Engineer: A tryptophan sits in a loop of this site, near a strand bearing two leucines. The target is a papain fold toxin domain-containing protein from Vibrio parahaemolyticus.

Target sequence: MVTPSEIAAKYKNRECSICVQALCESFSGTVLKIDIQDITPAKWRHIMHVSLSPNNSISTTGLHYAFLINGTVYDNLHPSGVSRKEWSSNFLFLSANGSEERITDIHISEMAIDVFLSEKNA

Starting binder, 69 residues: SEEDEAEDQALIEGLEAILAEAEAKGMAEAFLKDIRSNIEFLRAGGASADDRENIRDVMEMFRSILEAQ

Analyst: All structures and outcomes here are computed, not measured. Each round compares binder substitutions with the parent sequence, the best design so far.

Engineer: p.Phe31Met/p.Ile65Met: good idea or bad?

Analyst: Good; predicted affinity rises, and both carry forward. In helix 2, Met31 gives up target Leu94 but gains a backbone hydrogen bond with target Gly98. In helix 3, Met65 still packs against target Trp44 and Leu94. The binder's loop residues Met27 and Ala28 now reach target Asn97, so the flexible methionines may let that loop settle closer.

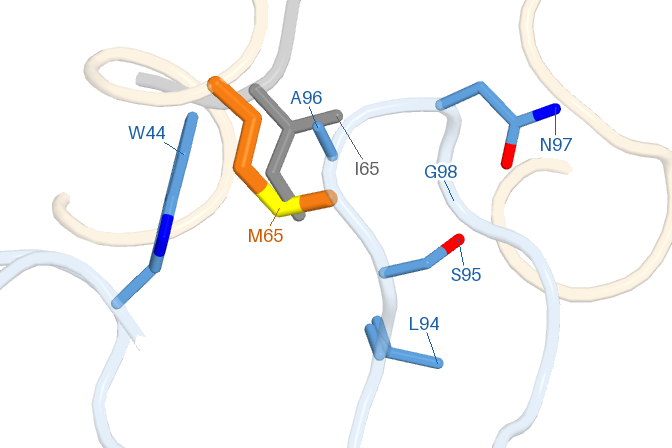
p.Ile65Met by target Trp44 and Leu94, with the old side chain gray, the new orange and target residues blue. In every panel, a dashed line is a polar contact in that particular model; the text follows the consensus of the predictions, so the two can differ.

Engineer: How does p.Asp50Asn/p.Gln69Pro compare with the parent sequence?

Analyst: It probably underperforms badly, with no reliable placement. Asparagine lacks the charge for Asp50's salt bridge to target Lys12, and proline cannot donate Gln69's hydrogen bond to the backbone of target Ala96. Either could matter.

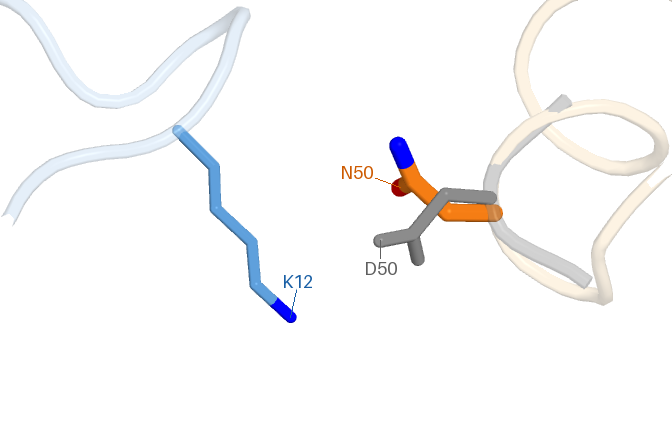
p.Asp50Asn near target Lys12, overlaid on the parent's pose.

Engineer: Keep or drop p.Asn38Arg/p.Met61Ala?

Analyst: Drop it; predicted binding suffers greatly. The binder docks differently, and neither new residue holds a contact. Asn38 only grazed the target, but Met61 lay against target Trp44 and His46, rings that alanine is probably too short to reach.

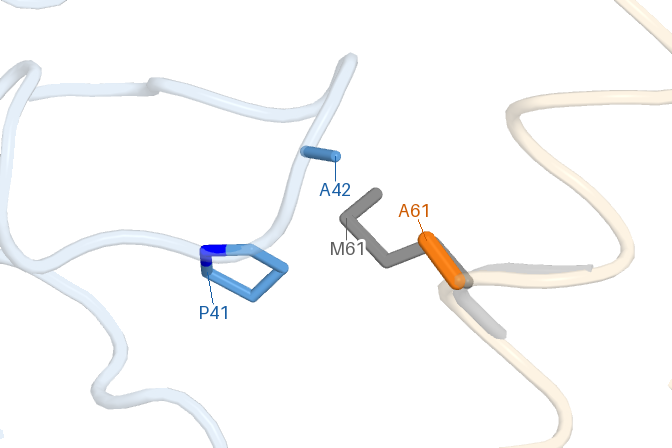
p.Met61Ala near target Pro41 and Ala42, with the old binder overlaid on the new pose.

Engineer: With p.Ala28Tyr/p.Met65Gly, would binding suffer?

Analyst: Yes, severely in the prediction, which finds no dependable pose. Tyrosine may crowd the turn at target Asn97 and Gly98, where Ala28 nestled. Glycine removes the side chain covering target Trp44 and Leu94, and tends to loosen helices.

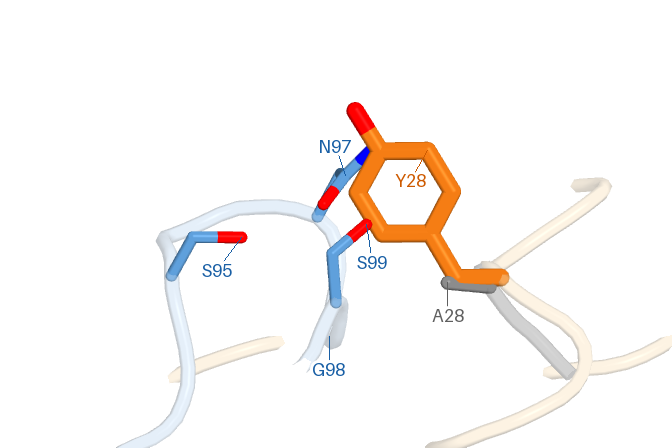
p.Ala28Tyr near target Asn97 and Gly98, overlaid on the parent's pose.

Engineer: Does p.Val58Leu/p.Gln69Trp bind more tightly or more loosely?

Analyst: Far more loosely, as modelled. Leu58 meets target Ser57 more fully than valine did, while Trp69 trades the hydrogen bond to target Ala96 for contact with target Asn97. Added bulk apparently doesn't compensate.

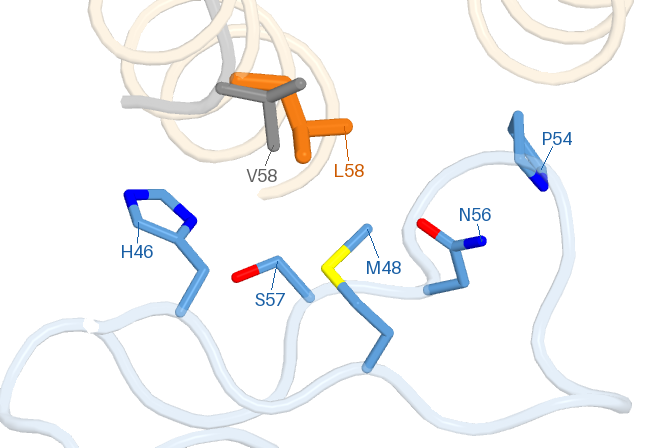
p.Val58Leu near target His46 and Ser57.

Engineer: Is p.Ala28Tyr/p.Ala30Arg/p.Ser64Phe a good idea?

Analyst: A very bad one for predicted binding, with no trustworthy pose. Three small residues grow, beside target Asn97, Glu100 and Lys43 respectively. Both Tyr28 variants fare this way, which suggests crowding without isolating it.

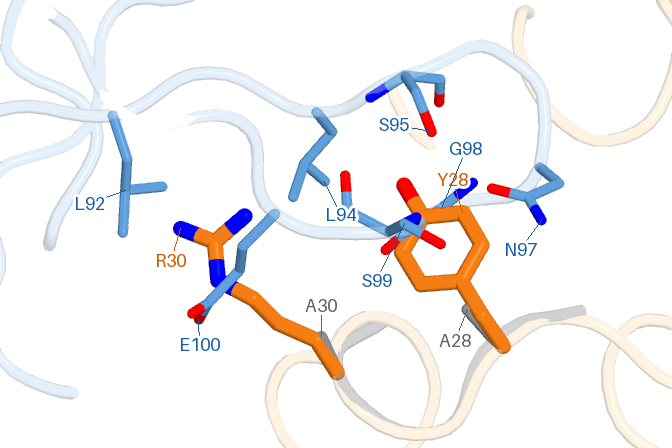
p.Ala30Arg/p.Ala28Tyr near target Asn97 and Glu100, overlaid on the parent's pose.

Engineer: Evaluate p.Asp34Leu/p.Ala44Lys.

Analyst: It probably outperforms the parent sequence, so both carry forward. Leu34 brushes target Met48 and Asn56, as aspartate did, and now target Leu94. Position 44 has no lasting contact before or after. The contacts explain little, though leucine may suit these greasy neighbors better than a charge.

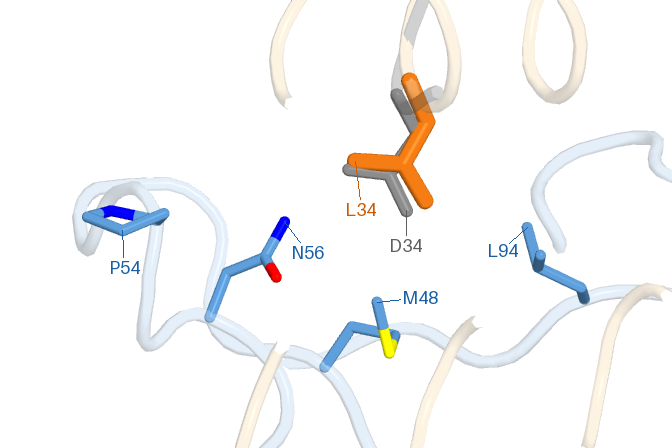
p.Asp34Leu near target Met48, Asn56 and Leu94.

Engineer: Would you keep p.Asp51Glu/p.Phe62Trp?

Analyst: No; predicted binding declines. In helix 3, Asp51 rested on target Pro54 and hydrogen-bonded to target Asn55, which the longer glutamate merely skims. Trp62 remains marginal at target Leu94, and binder Met31 loses its backbone hydrogen bond. Neither substitution can be singled out.

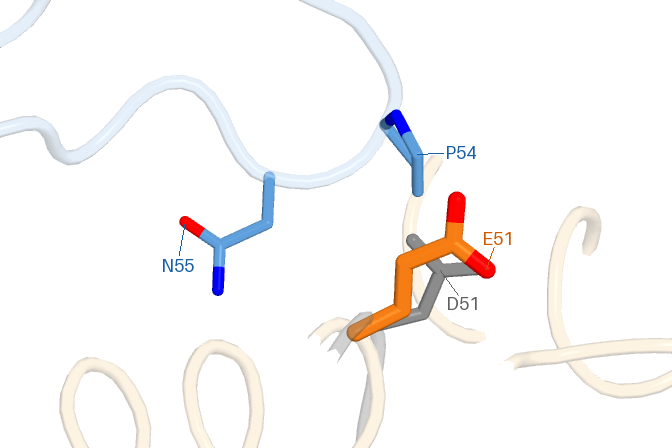
p.Asp51Glu near target Pro54 and Asn55.

Engineer: Would p.Met65Ile/p.Gln69Asn hurt binding?

Analyst: Yes, according to the model. Ile65 still meets target Trp44 and Leu94, and Asn69 still bonds to target Ala96. Binder Met61 gains packing while binder Ala28 loses some against target Asn97, so the shorter side chains may shift how the binder sits.

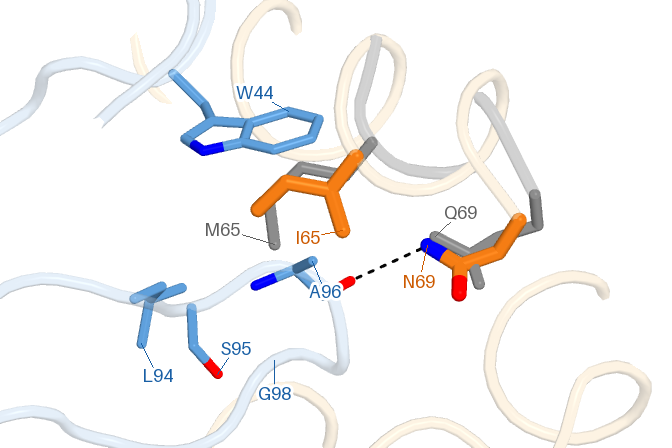
p.Met65Ile/p.Gln69Asn near target Trp44, Leu94 and Ala96.

Engineer: Tighter or looser with p.Met27Tyr/p.Met31Tyr/p.Val58Ser?

Analyst: Much looser by prediction, and the placement is uncertain. Rigid rings replace the methionines against target Asn97 and Gly98, perhaps disrupting that close fit. Val58 had little target contact, but serine could weaken the binder's own packing.

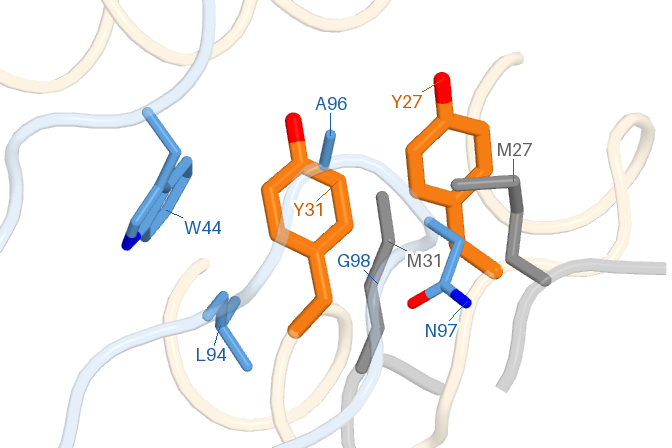
p.Met31Tyr/p.Met27Tyr near target Asn97 and Gly98.

Engineer: p.Asn54Thr/p.Asp57Thr: good or bad?

Analyst: Bad; computed affinity drops. Thr54 keeps touching target Asn55 but loses the hydrogen bond to target Ser57's backbone. Thr57 reduces a salt bridge with target Arg14 to a hydrogen bond and leaves target Thr60. Threonine seems a poor match for these polar pairings.

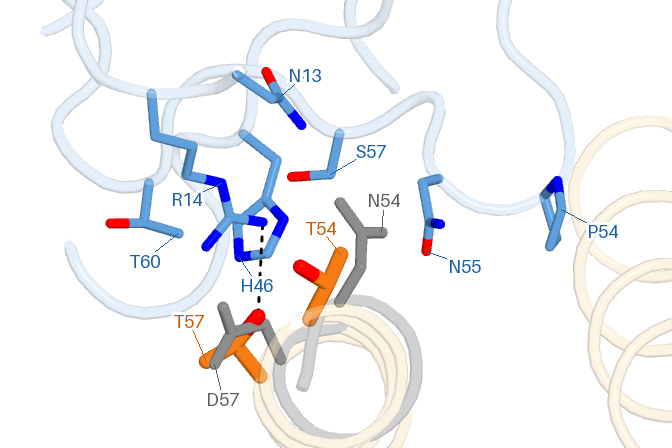
p.Asn54Thr/p.Asp57Thr near target Arg14, Ser57 and Thr60.

Engineer: How does p.Ser37Ala/p.Met65Ile/p.Gln69Asn measure up?

Analyst: It probably falls short. Ala37 loses a faint contact with target Ser53, while Ile65 and Asn69 keep their partners. That pair already fares worse without Ala37, so it is the likelier cause.

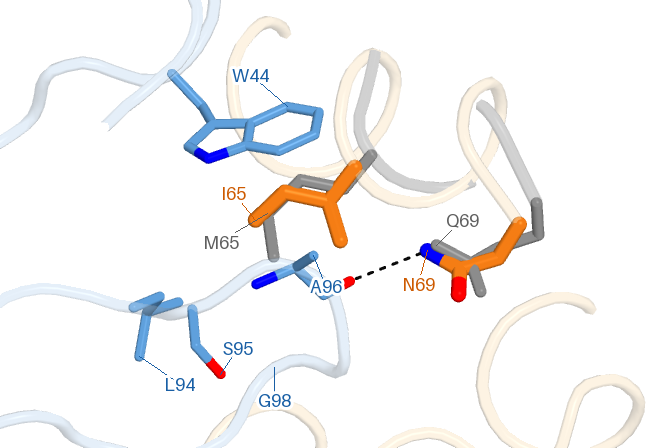
p.Met65Ile/p.Gln69Asn beside target Trp44, Leu94 and Ala96.

Engineer: Keep or drop p.Met27Ser/p.Asp51Thr/p.Asn54Asp?

Analyst: Drop it; modelled binding falls sharply. Asp54 gains a salt bridge with target Arg14 and a hydrogen bond to target Asn13, but releases target Ser57. Thr51 loses the bond to target Asn55, and little Ser27 scarcely reaches target Asn97. The new charge pair apparently cannot offset those losses.

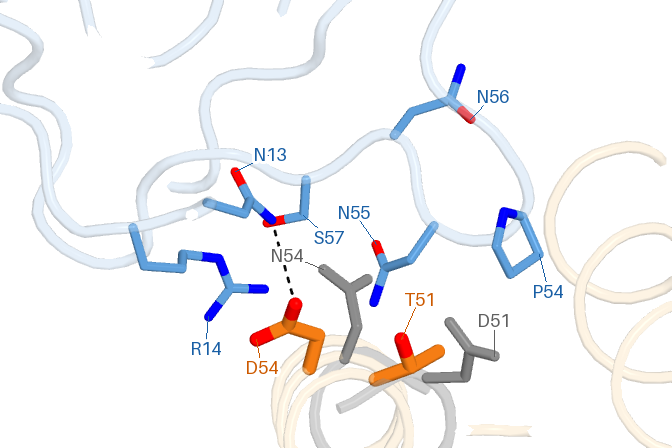
p.Asn54Asp/p.Asp51Thr near target Asn13, Arg14 and Asn55.

Engineer: Would binding suffer with p.Met31Phe/p.Phe62Leu?

Analyst: Yes, it is expected to. Phe31 spreads across target Met48, Leu92, Leu94 and Glu100, but its backbone bond to target Gly98 disappears, as does the binder loop's hold on target Asn97. Leu62 stays peripheral. That hold may be worth more than the added packing.

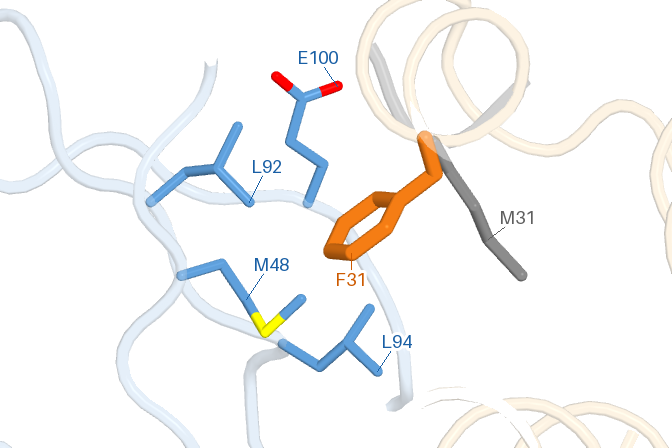
p.Met31Phe near target Met48, Leu92, Leu94 and Glu100, with the old binder overlaid on the new pose.

Engineer: Is p.Ala28Gly/p.Ala30Tyr/p.Asp51Glu tighter or looser?

Analyst: Tighter, as predicted, and all three carry forward. Ala30 touched only target Glu100; Tyr30 also covers target Met48, Leu92 and Leu94. Gly28 sheds packing but keeps the backbone bond to target Asn97, and Glu51 again only skims target Asn55. The likeliest explanation is a ring covering the hydrophobic patch while the loop stays attached.

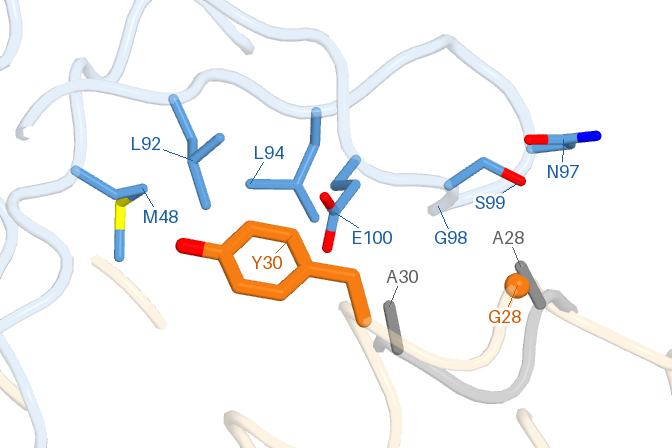
p.Ala30Tyr/p.Ala28Gly near target Met48, Leu92, Leu94 and Asn97.

Engineer: Good idea or bad, p.Glu51Gln/p.Asn54Leu?

Analyst: Bad; expected binding weakens. Position 51 stays marginal. Leu54 leans on target Arg14 and Asn55, but its side chain cannot hydrogen-bond to target Ser57, a plausible cost.

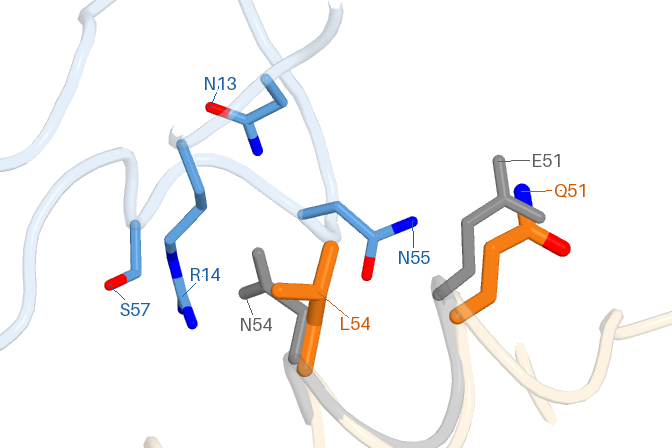
p.Asn54Leu/p.Glu51Gln near target Arg14, Asn55 and Ser57.

Engineer: Assess p.Asn38Asp/p.Phe41Lys.

Analyst: It probably trails the parent sequence by a wide margin. Asp38 gains a hydrogen bond to target Asn55, but Lys41 abandons target Pro54, whose ring suits an aromatic partner. Binder Tyr30, Met31 and Leu34 each lose some hydrophobic packing too.

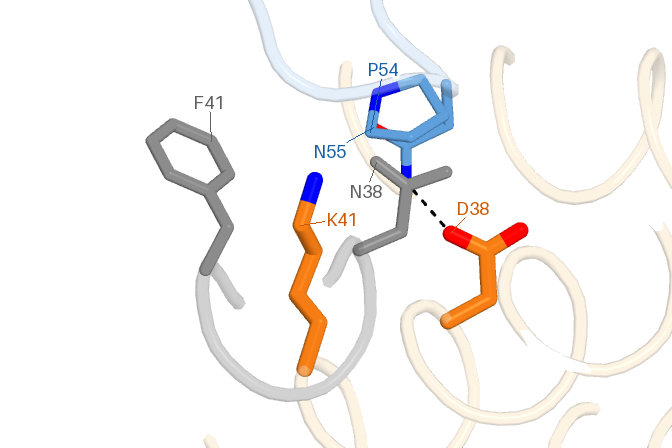
p.Asn38Asp/p.Phe41Lys near target Pro54 and Asn55.

Engineer: Is p.Asp50Leu/p.Ala68Gly worth keeping?

Analyst: No; computed binding is far poorer. Leucine forfeits the salt bridge with target Lys12, and glycine removes the methyl group resting on target Trp44. Binder Asn54 also loses its bond to target Ser57, so the damage seems to spread.

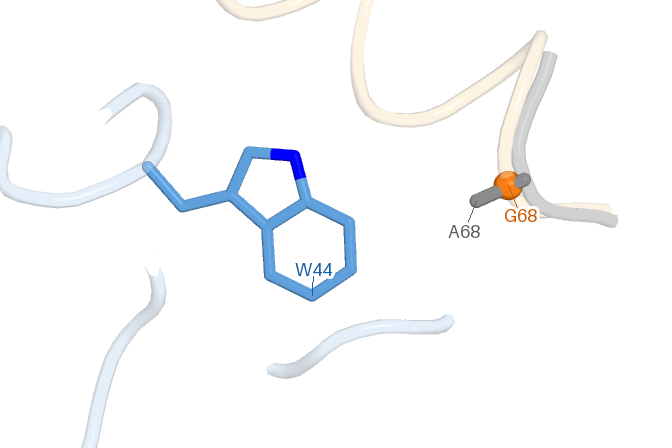
p.Ala68Gly near target Trp44.

Engineer: Would p.Phe41Glu/p.Glu51Lys weaken binding?

Analyst: Yes, greatly in the model. Glu41 leaves target Pro54, while Lys51, like glutamate, hardly reaches target Asn55. Both variants with a charge at 41 lose heavily, which points to the missing ring, although neither isolates it.

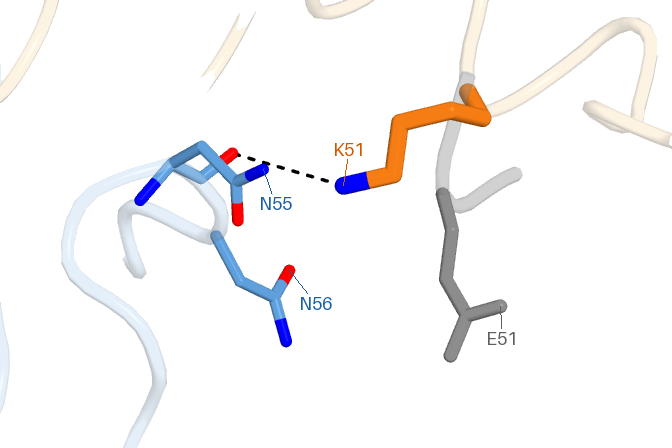
p.Glu51Lys near target Asn55 and Asn56.

Engineer: Which design is best overall?

Analyst: The one carrying p.Ala28Gly/p.Ala30Tyr/p.Phe31Met/p.Asp34Leu/p.Ala44Lys/p.Asp51Glu/p.Ile65Met. It is predicted to bind far better than the start, with a confidently modelled interface.

Its sequence: SEEDEAEDQALIEGLEAILAEAEAKGMGEYMLKLIRSNIEFLRKGGASADERENIRDVMEMFRSMLEAQ

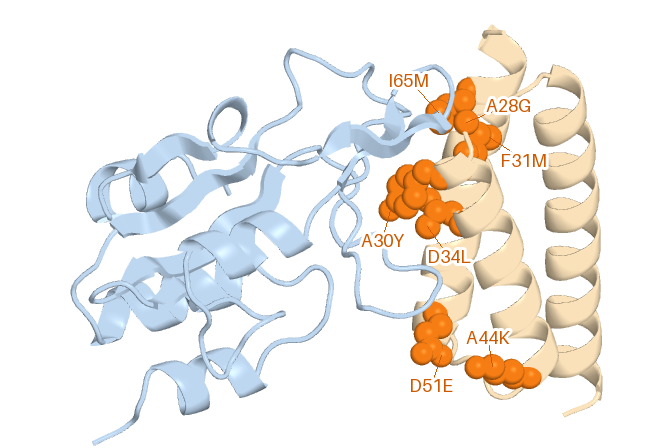
The final complex, target pale blue and binder pale orange, with side chains that differ from the start as orange spheres.

Engineer: What does this target want from a binder?

Analyst: The predictions favor hydrophobic cover from binder Tyr30, Met31 and Leu34 over the patch formed by target Met48, Leu92 and Leu94, and from binder Met61, Met65 and Ala68 around target Trp44. Methionines at binder positions 27 and 31, with a small residue at 28, accompany backbone hydrogen bonds to target Asn97 and Gly98. Binder Phe41 supplies a ring for target Pro54.

On the polar side, they favor binder Asp50 and Asp57 opposite target Lys12 and Arg14, and the amides of binder Asn54 and Gln69 against the backbone of target Ser57 and Ala96.

Since the substitutions come in groups, individual roles are inferred. The predictions argue against rings at binder positions 28 and 31, charge at 41, neutralizing either aspartate, and shrinking the side chains around target Trp44.